# Tuning an antibody Fv against a glyoxalase-related protein

The target is a glyoxalase-related protein domain-containing protein from Alphaproteobacteria, and the sequence used here may cover just one domain of it. Its binding site spans several strands and neighbouring loops, mixing arginines with hydrophobic and small polar residues.

Target sequence: MNIPSILELKTRAKRLRTELNKQGQTINHSGSLELIAREFGMKDWNTLFAAAGNKPPSFFVGQKVVGEYLGQAFTATVYGLKHINNKSSGYNRITLNFEEAVDVVTFESFSAFRKRVSATIYDSGNSPQRTSNGKPQLTVRPA

Starting antibody: VH: QVQLVQSGAEVKKPGASVKVSCKAFGYTSIKFPIHWVRQAPGQGLEWVGWIIPKNGYTNYAQKFQGRVTMTRDTSISTAYMELSRLRSDDTAVYYCARPAPGIKALVIWGQGTMVTVSS VL: DIQMTQSPSSVSASVGDRVTIACRASESVIDDLNWYQQRPGKAPQLLIYAASTLQSGVPSRFSGSGSGTDFTLTINSLQPEDFATYYCQQDLDIQWTFGGGTKLEIK

Backbone model:
Amino acid sequence: MNIPSILELKTRAKRLRTELNKQGQTINHSGSLELIAREFGMKDWNTLFAAAGNKPPSFFVGQKVVGEYLGQAFTATVYGLKHINNKSSGYNRITLNFEEAVDVVTFESFSAFRKRVSATIYDSGNSPQRTSNGKPQLTVRPA
Amino acid sequence: QVQLVQSGAEVKKPGASVKVSCKAFGYTSIKFPIHWVRQAPGQGLEWVGWIIPKNGYTNYAQKFQGRVTMTRDTSISTAYMELSRLRSDDTAVYYCARPAPGIKALVIWGQGTMVTVSS
Amino acid sequence: DIQMTQSPSSVSASVGDRVTIACRASESVIDDLNWYQQRPGKAPQLLIYAASTLQSGVPSRFSGSGSGTDFTLTINSLQPEDFATYYCQQDLDIQWTFGGGTKLEIK
């Protein structure tokens, strides 16, 4: 069985909860996780969690992603992706097209010139570069 | 009318630190990112990093990570760049610069600050 | 980091000449490529952004072209004030980089 990462499973559970709420069915966070576990034939979430491990997210060109850039939340599409296996490490070169302007100062001034960005990211989706407060400058995860 | 005015020239010994200021004048305010770019004598331009004035977030060129600190004081529309553990090859003119609405590139430049590091 | 390589490193030309300056990126910068002019003893000035868009106040004898990895700055009918050093610079990556510069000298 090809079990997605914990991050992907939690993302699916959130989408399921949102969709059921739209249909008038109220379900909480833990209930949505249990439904996802049943979808994979597991008796409960703890069983699925143990089977999945902590797999890093997978990225692909055309994928919808979310994250933070310089403290500003974004939605974007992956425009380019290249895995770099340079001798001793594996990194990704990612290019993002932001769906809406990224505002790290004032929405108007920053977003007027930040339609896309390129960066190196670890498999976790985090850039090695950090802001002055220690957070990654760029974080990326599946939408 | 928009202007960036930098502090005066500095002469430092190796191992010291230098702090250069960049004051924004005019109507553009300190809302825009402030970049720092340096130029060693007879050499090309080298990007040092930038700071976002609203939240103080910084992006440093990897070469300067650990030696450069960029800060700002929005009450006086001023950005600062501090470079520590100076070496002779840090001798350069240091420019501050900022973009403009709709333009990511560096539109407005300060006059430059010469920093000389010599024993 | 994306490395920016300019060629030639210097060029001699006469007033009225047409000059081209090349800039190559080590990986695609799409069209996030800018050109700056720096006259001796002065701060740089933006000429062109987004590969081909002239900055306000820049004479139409300047033009930029290219996309991806290969870019060209063209100056038609050189004027005395055009003798300066020209830099390309990419602003796609979170690590901004400049080219090494091209010095344009009077022949």

Every structure and outcome described here is computed, and none has been measured at the bench. Numbering is sequential along each chain, with antibody residues marked VH or VL.

In the starting model, acidic VL residues pair with target R93 and R116, while the CDR-L3 backbone hydrogen-bonds to target S118. CDR-H2 lies against target L70 and the loop around S132, and CDR-H3 approaches target R114. Each round mutates the parent sequence, meaning the best design so far.

## The heavy-chain loops and CDR-L3

Round 1 combines VH P33L in CDR-H1 with VH T58Y in CDR-H2. For this variant, the predicted strength of binding shrinks sharply. In the parent, VH P33 only grazes target F110, while VH T58 hydrogen-bonds to the backbone of target S132 and, through its own backbone, to target Q137. The variant cannot be placed reliably on the target, so there are no new contacts to show which mutation is responsible. Both are dropped.

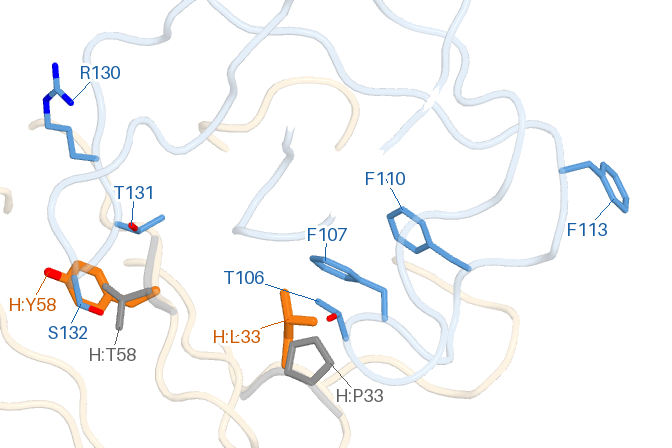
VH T58Y and VH P33L are shown with old side chains in gray, new ones in orange and target residues, including F107, F110 and S132, in blue. Only one of the repeated predictions is pictured each time, with dashes for its possible hydrogen bonds; a bond that most other predictions lack is treated as absent in the text.

Round 2 pairs VH K104L in CDR-H3 with VL L92P in CDR-L3. If this pair is tested, it is predicted to come out behind the parent sequence. VH K104 rests against target F113 and R114, close to the arginine's like charge. Leucine removes that charge and adds contact with target A112. Proline at VL 92 keeps the backbone hydrogen bond to target S118 but gives up leucine's packing along target R116, V117 and S118. That loss may outweigh any relief of repulsion, and the parent stays.

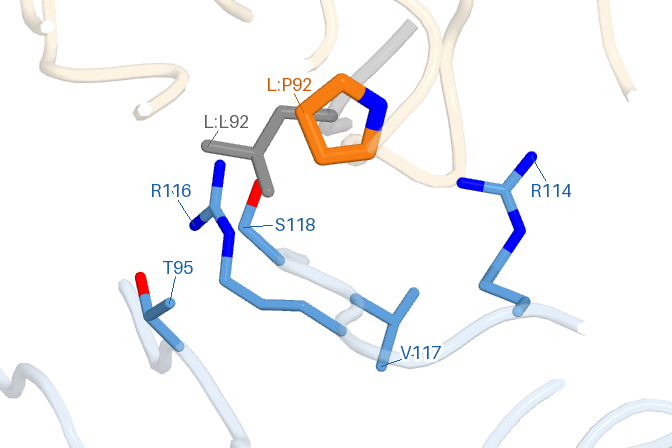
VL L92P is shown beside target T95, R116, V117 and S118.

## CDR-H2 and its neighbours along the target's loops

Round 3 introduces VH K31R in CDR-H1 and VH K54G in CDR-H2. It would seem that these mutations leave predicted affinity about where it was. Both lysines only skim the target loop around T106. The arginine now leans on target F107, whereas the glycine makes no lasting contact. The effects may be small or may cancel, and neither mutation is kept.

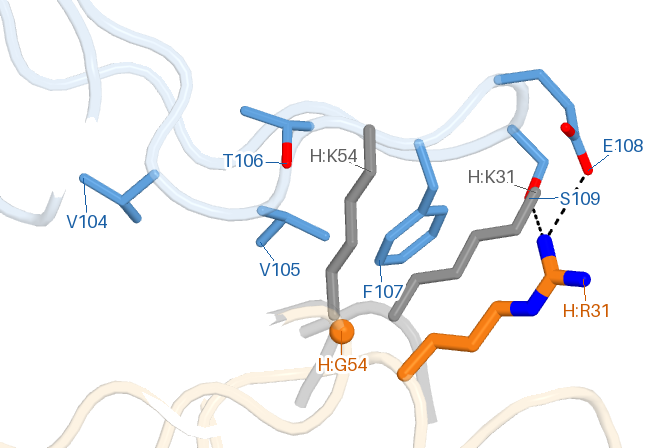
VH K31R and VH K54G are shown along the target loop from V104 to S109.

Round 4 makes two CDR-H2 mutations, VH K54A and VH G56L. For this variant, the predicted strength of binding grows. Where lysine brushed target T106, alanine settles against target F107, and a methyl group plausibly suits that aromatic ring better than a long, charged chain does. VH L56 keeps glycine's backbone hydrogen bond to target S132, and elsewhere VL D93 gains a hydrogen bond to target S118. The credit cannot be divided, and both mutations enter the parent sequence.

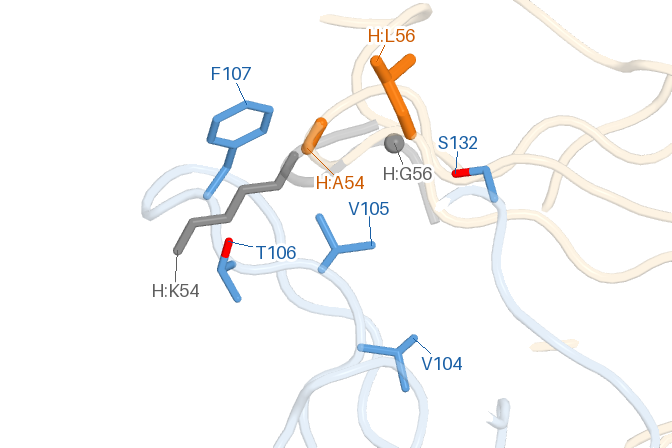
VH K54A and VH G56L are shown with target T106, F107 and S132.

Round 5 tries VH Y57N in CDR-H2 with VH A100E in CDR-H3. If these are tested, they are expected to come out ahead of the parent sequence. The tyrosine lies across target L70, G71 and T131. The smaller asparagine still touches L70 and adds a hydrogen bond to its backbone, while nearby VH N55 gains one to the backbone of target V104. This suggests a better polar fit for CDR-H2. VH 100 has no persistent target contact as either alanine or glutamate, so contacts cannot explain any part it plays. Both mutations are carried forward.

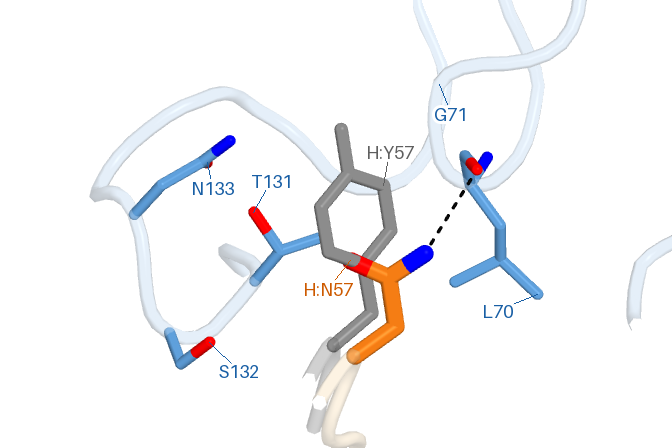
VH Y57N is shown near target L70, G71 and T131.

## CDR-L3, CDR-H2 and the target's arginines

Round 6 changes adjacent CDR-L3 residues with VL I94N and VL Q95N. It would seem that they leave predicted affinity far lower. In the parent, VL I94 nestles among target Y69, A119 and Q129 and shares a backbone hydrogen bond with target S118, while VL Q95 also meets Q129. The variant yields no dependable bound structure. Placing a polar amide where isoleucine was packed is a likely cost, although the two mutations are not separated. Neither is kept.

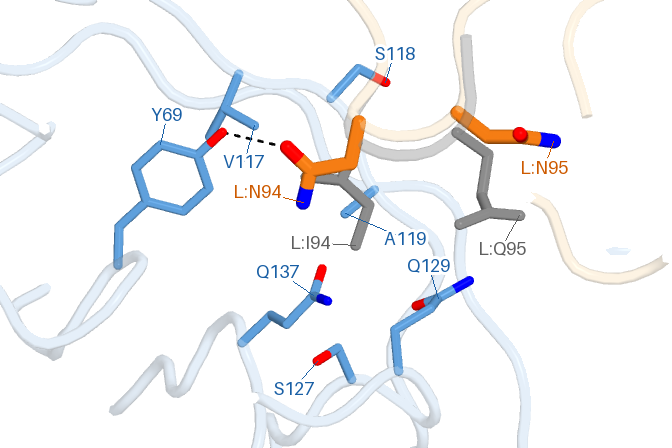
VL I94N and VL Q95N are shown with target Y69, S118, A119 and Q129.

Round 7 combines VH L56N with VH K104Y. For this variant, the modelled strength of binding shrinks greatly. VH 56 retains its backbone bond to target S132, and the tyrosine lies against target A112 and R114 without lysine's positive charge. Target R114 gains salt bridges to VL D32 and D91, plus a hydrogen bond to the D91 backbone. However, VH N55 and VL D93 lose their bonds to the backbones of target V104 and A119, respectively. New salt bridges evidently do not guarantee a better overall fit, and the parent stands.

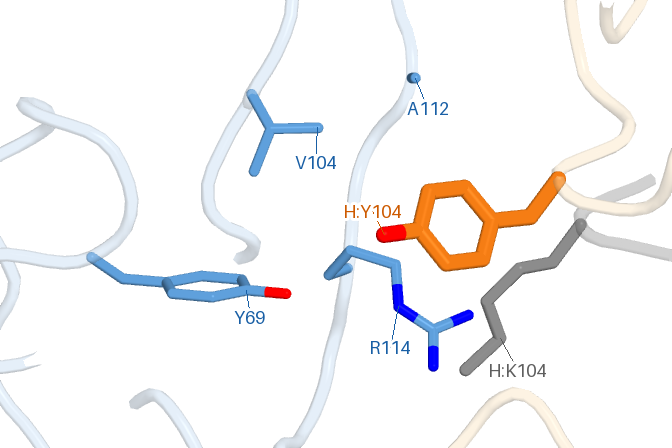
VH K104Y is shown among target Y69, V104, A112 and R114.

Round 8 pairs VH N59T in CDR-H2 with VL E27Y in CDR-L1. If the pair is tested, it is predicted to come out level with the parent sequence. Threonine stays against target Q137 but lacks asparagine's hydrogen bond. Tyrosine trades the salt bridge to target R93 for packing against target K82 and R93, and VL I2 also reaches R93. This added packing may offset the lost bonds, along with CDR-H2 contacts lost at target V104 and S132. The pair is not adopted.

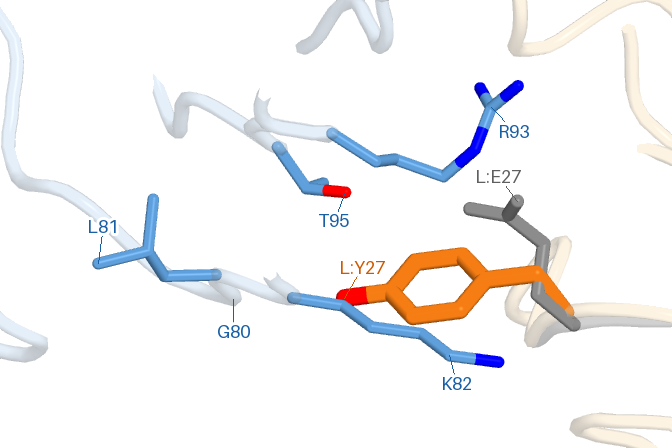
VL E27Y is shown beside target K82, R93 and T95.

## CDR-H1 and the light-chain loops

Round 9 introduces VH P33A and VL I94L. It would seem that these leave computed affinity much lower. Proline sits against target V105 in this parent, whereas alanine merely brushes target S109. Leucine preserves the contacts with target Y69, A119 and S118 but loses Q129. The antibody also shifts, taking VH K31 and A54 off target F107 and VH I52 off target V104. Even modest changes of shape can apparently disturb how the whole Fv sits. Both are discarded.

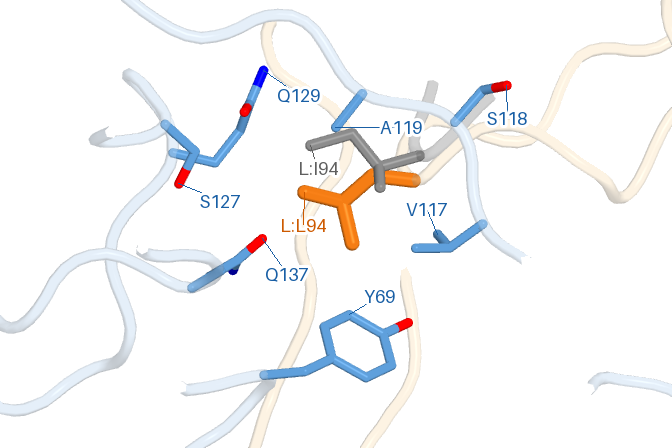
VL I94L is shown with target Y69, S118, A119 and Q129.

Round 10 tries VH P33H with VL D31E in CDR-L1. For this variant, the predicted strength of binding persists. Histidine replaces proline's packing against target V105 with glancing contacts to target V104, V105 and R114. Either acid at VL 31 hardly reaches target R116. VH I52 loses target V104, and VH Q62 loses its hydrogen bond to target Q129. The contacts do not explain why these losses cost so little. The parent is unchanged.

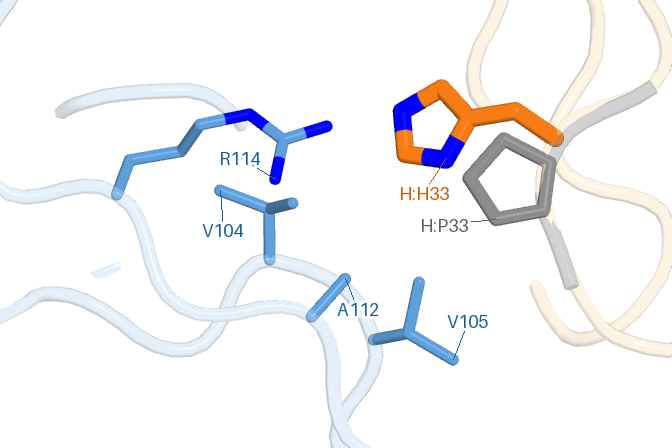
VH P33H is shown near target V104, V105, A112 and R114.

Round 11 combines VH F32V in CDR-H1 with VL I30E in CDR-L1. If these are tested, they are expected to come out far behind the parent sequence. Both positions keep their partners, target F110 for VH 32 and target Y79 and R116 for VL 30. Yet valine offers less surface than phenylalanine, and glutamate probably suits the Y79 ring less well than isoleucine. Although VH T58 gains packing against target S132, the salt bridge from VL D32 to target R116 disappears. So do the contacts of VH A54 with target F107 and VL I94 with target Q129. Neither mutation is retained.

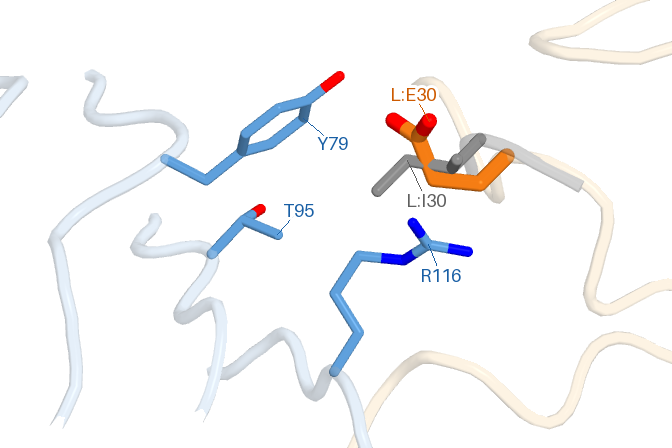
VL I30E is shown with target Y79, T95 and R116.

## Around target F107, R114 and S132

Round 12 makes VH A54W and VH N59H. It would seem that they leave predicted affinity far lower. Histidine preserves asparagine's hydrogen bond and packing with target Q137. Tryptophan meets target V105 in place of F107, while VH I52 and N55 lose their hold on target V104 and VH N57 loses its bond to target L70. One reading is that the bulky ring displaces CDR-H2, although histidine could contribute. The parent stays.

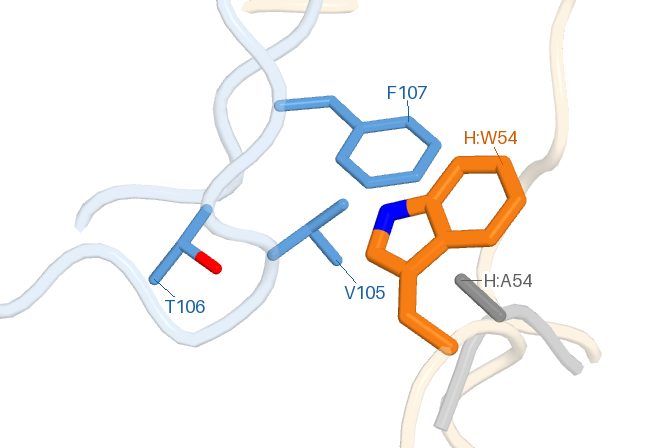
VH A54W is shown beside target V105, T106 and F107.

Round 13 pairs VH F32I with VH K104Q. For this variant, the computed strength of binding shrinks steeply. Isoleucine still touches target F110, and glutamine replaces the like-charge encounter with a hydrogen bond to target R114, which also bonds to the VL D91 backbone. Elsewhere, VL D93 loses hydrogen bonds to target S118 and A119, and VH Q62 loses its bond to target Q129. These losses, or the missing aromatic ring, may outweigh the local gain. Both mutations are dropped.

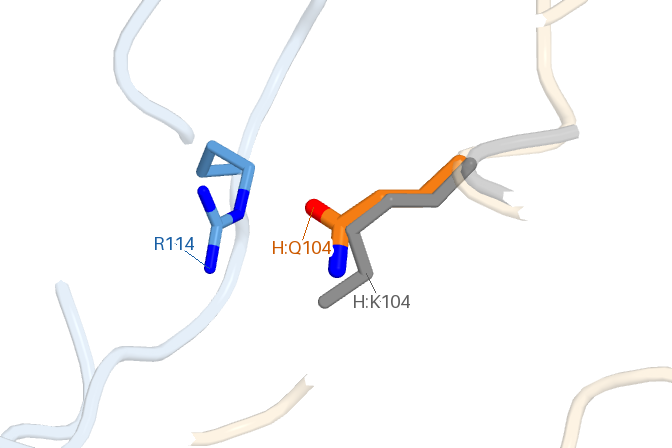
VH K104Q is shown with target R114.

Round 14 combines VH T58Y with VL D31S. If this pair is tested, it is predicted to come out ahead of the parent sequence. Tyrosine exchanges threonine's hydrogen bonds to target S132 and Q137 for packing against S132. Serine forms a hydrogen bond to target R116, which aspartate scarcely reached, so placement may matter more than charge here. Either mutation could drive the gain, and both are kept. The result also casts suspicion on VH P33L in round 1, although the parent sequence has changed since then.

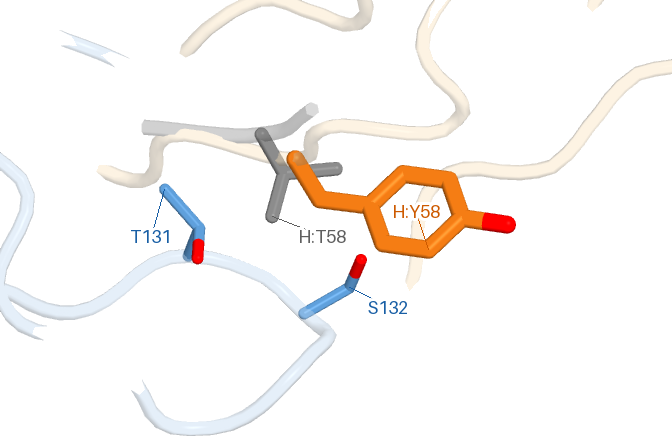
VH T58Y is shown beside target T131 and S132.

## The assembled interface

The best design comes from round 14 and carries VH K54A, G56L, Y57N, T58Y and A100E together with VL D31S. It is predicted to bind far better than the starting antibody, and its interface is modelled with confidence.

Final antibody: VH: QVQLVQSGAEVKKPGASVKVSCKAFGYTSIKFPIHWVRQAPGQGLEWVGWIIPANLNYNYAQKFQGRVTMTRDTSISTAYMELSRLRSDDTAVYYCARPEPGIKALVIWGQGTMVTVSS VL: DIQMTQSPSSVSASVGDRVTIACRASESVISDLNWYQQRPGKAPQLLIYAASTLQSGVPSRFSGSGSGTDFTLTINSLQPEDFATYYCQQDLDIQWTFGGGTKLEIK

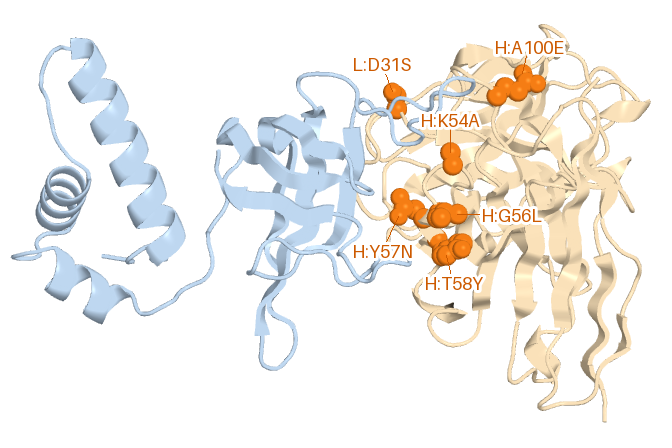
The final complex is shown with the target in pale blue, the antibody in pale orange and side chains that differ from the start as orange spheres.

Along the target's strands, the predictions favor hydrophobic side chains flanked by acids. VL L92 and I94 pack around their backbone bonds to target S118, and VL I30 covers target Y79 and R116. VL E27 and D93 pair with target R93, although tyrosine appears tolerable at VL 27. Target R116 takes a salt bridge from VL D32 and a hydrogen bond from a small polar residue at VL 31.

Along the target's loops, they favor an aromatic ring at VH 32 against target F110 and a small nonpolar residue at VH 54 against target F107. The preferred CDR-H2 continues with leucine, asparagine and tyrosine at VH 56 to 58, near target T131 and S132, followed by VH N59 bonding to target Q137.

The predictions argue against proline at VL 92, asparagine or leucine at VL 94, an acid at VL 30, smaller aliphatic residues at VH 32 and tryptophan at VH 54. They also favor keeping VH P33, where only the histidine variant holds level, and VH K104, whose replacements all appear in poorer designs despite removing a like charge beside target R114. Because every mutation is made with a partner, these preferences are firmest for the combinations actually modelled.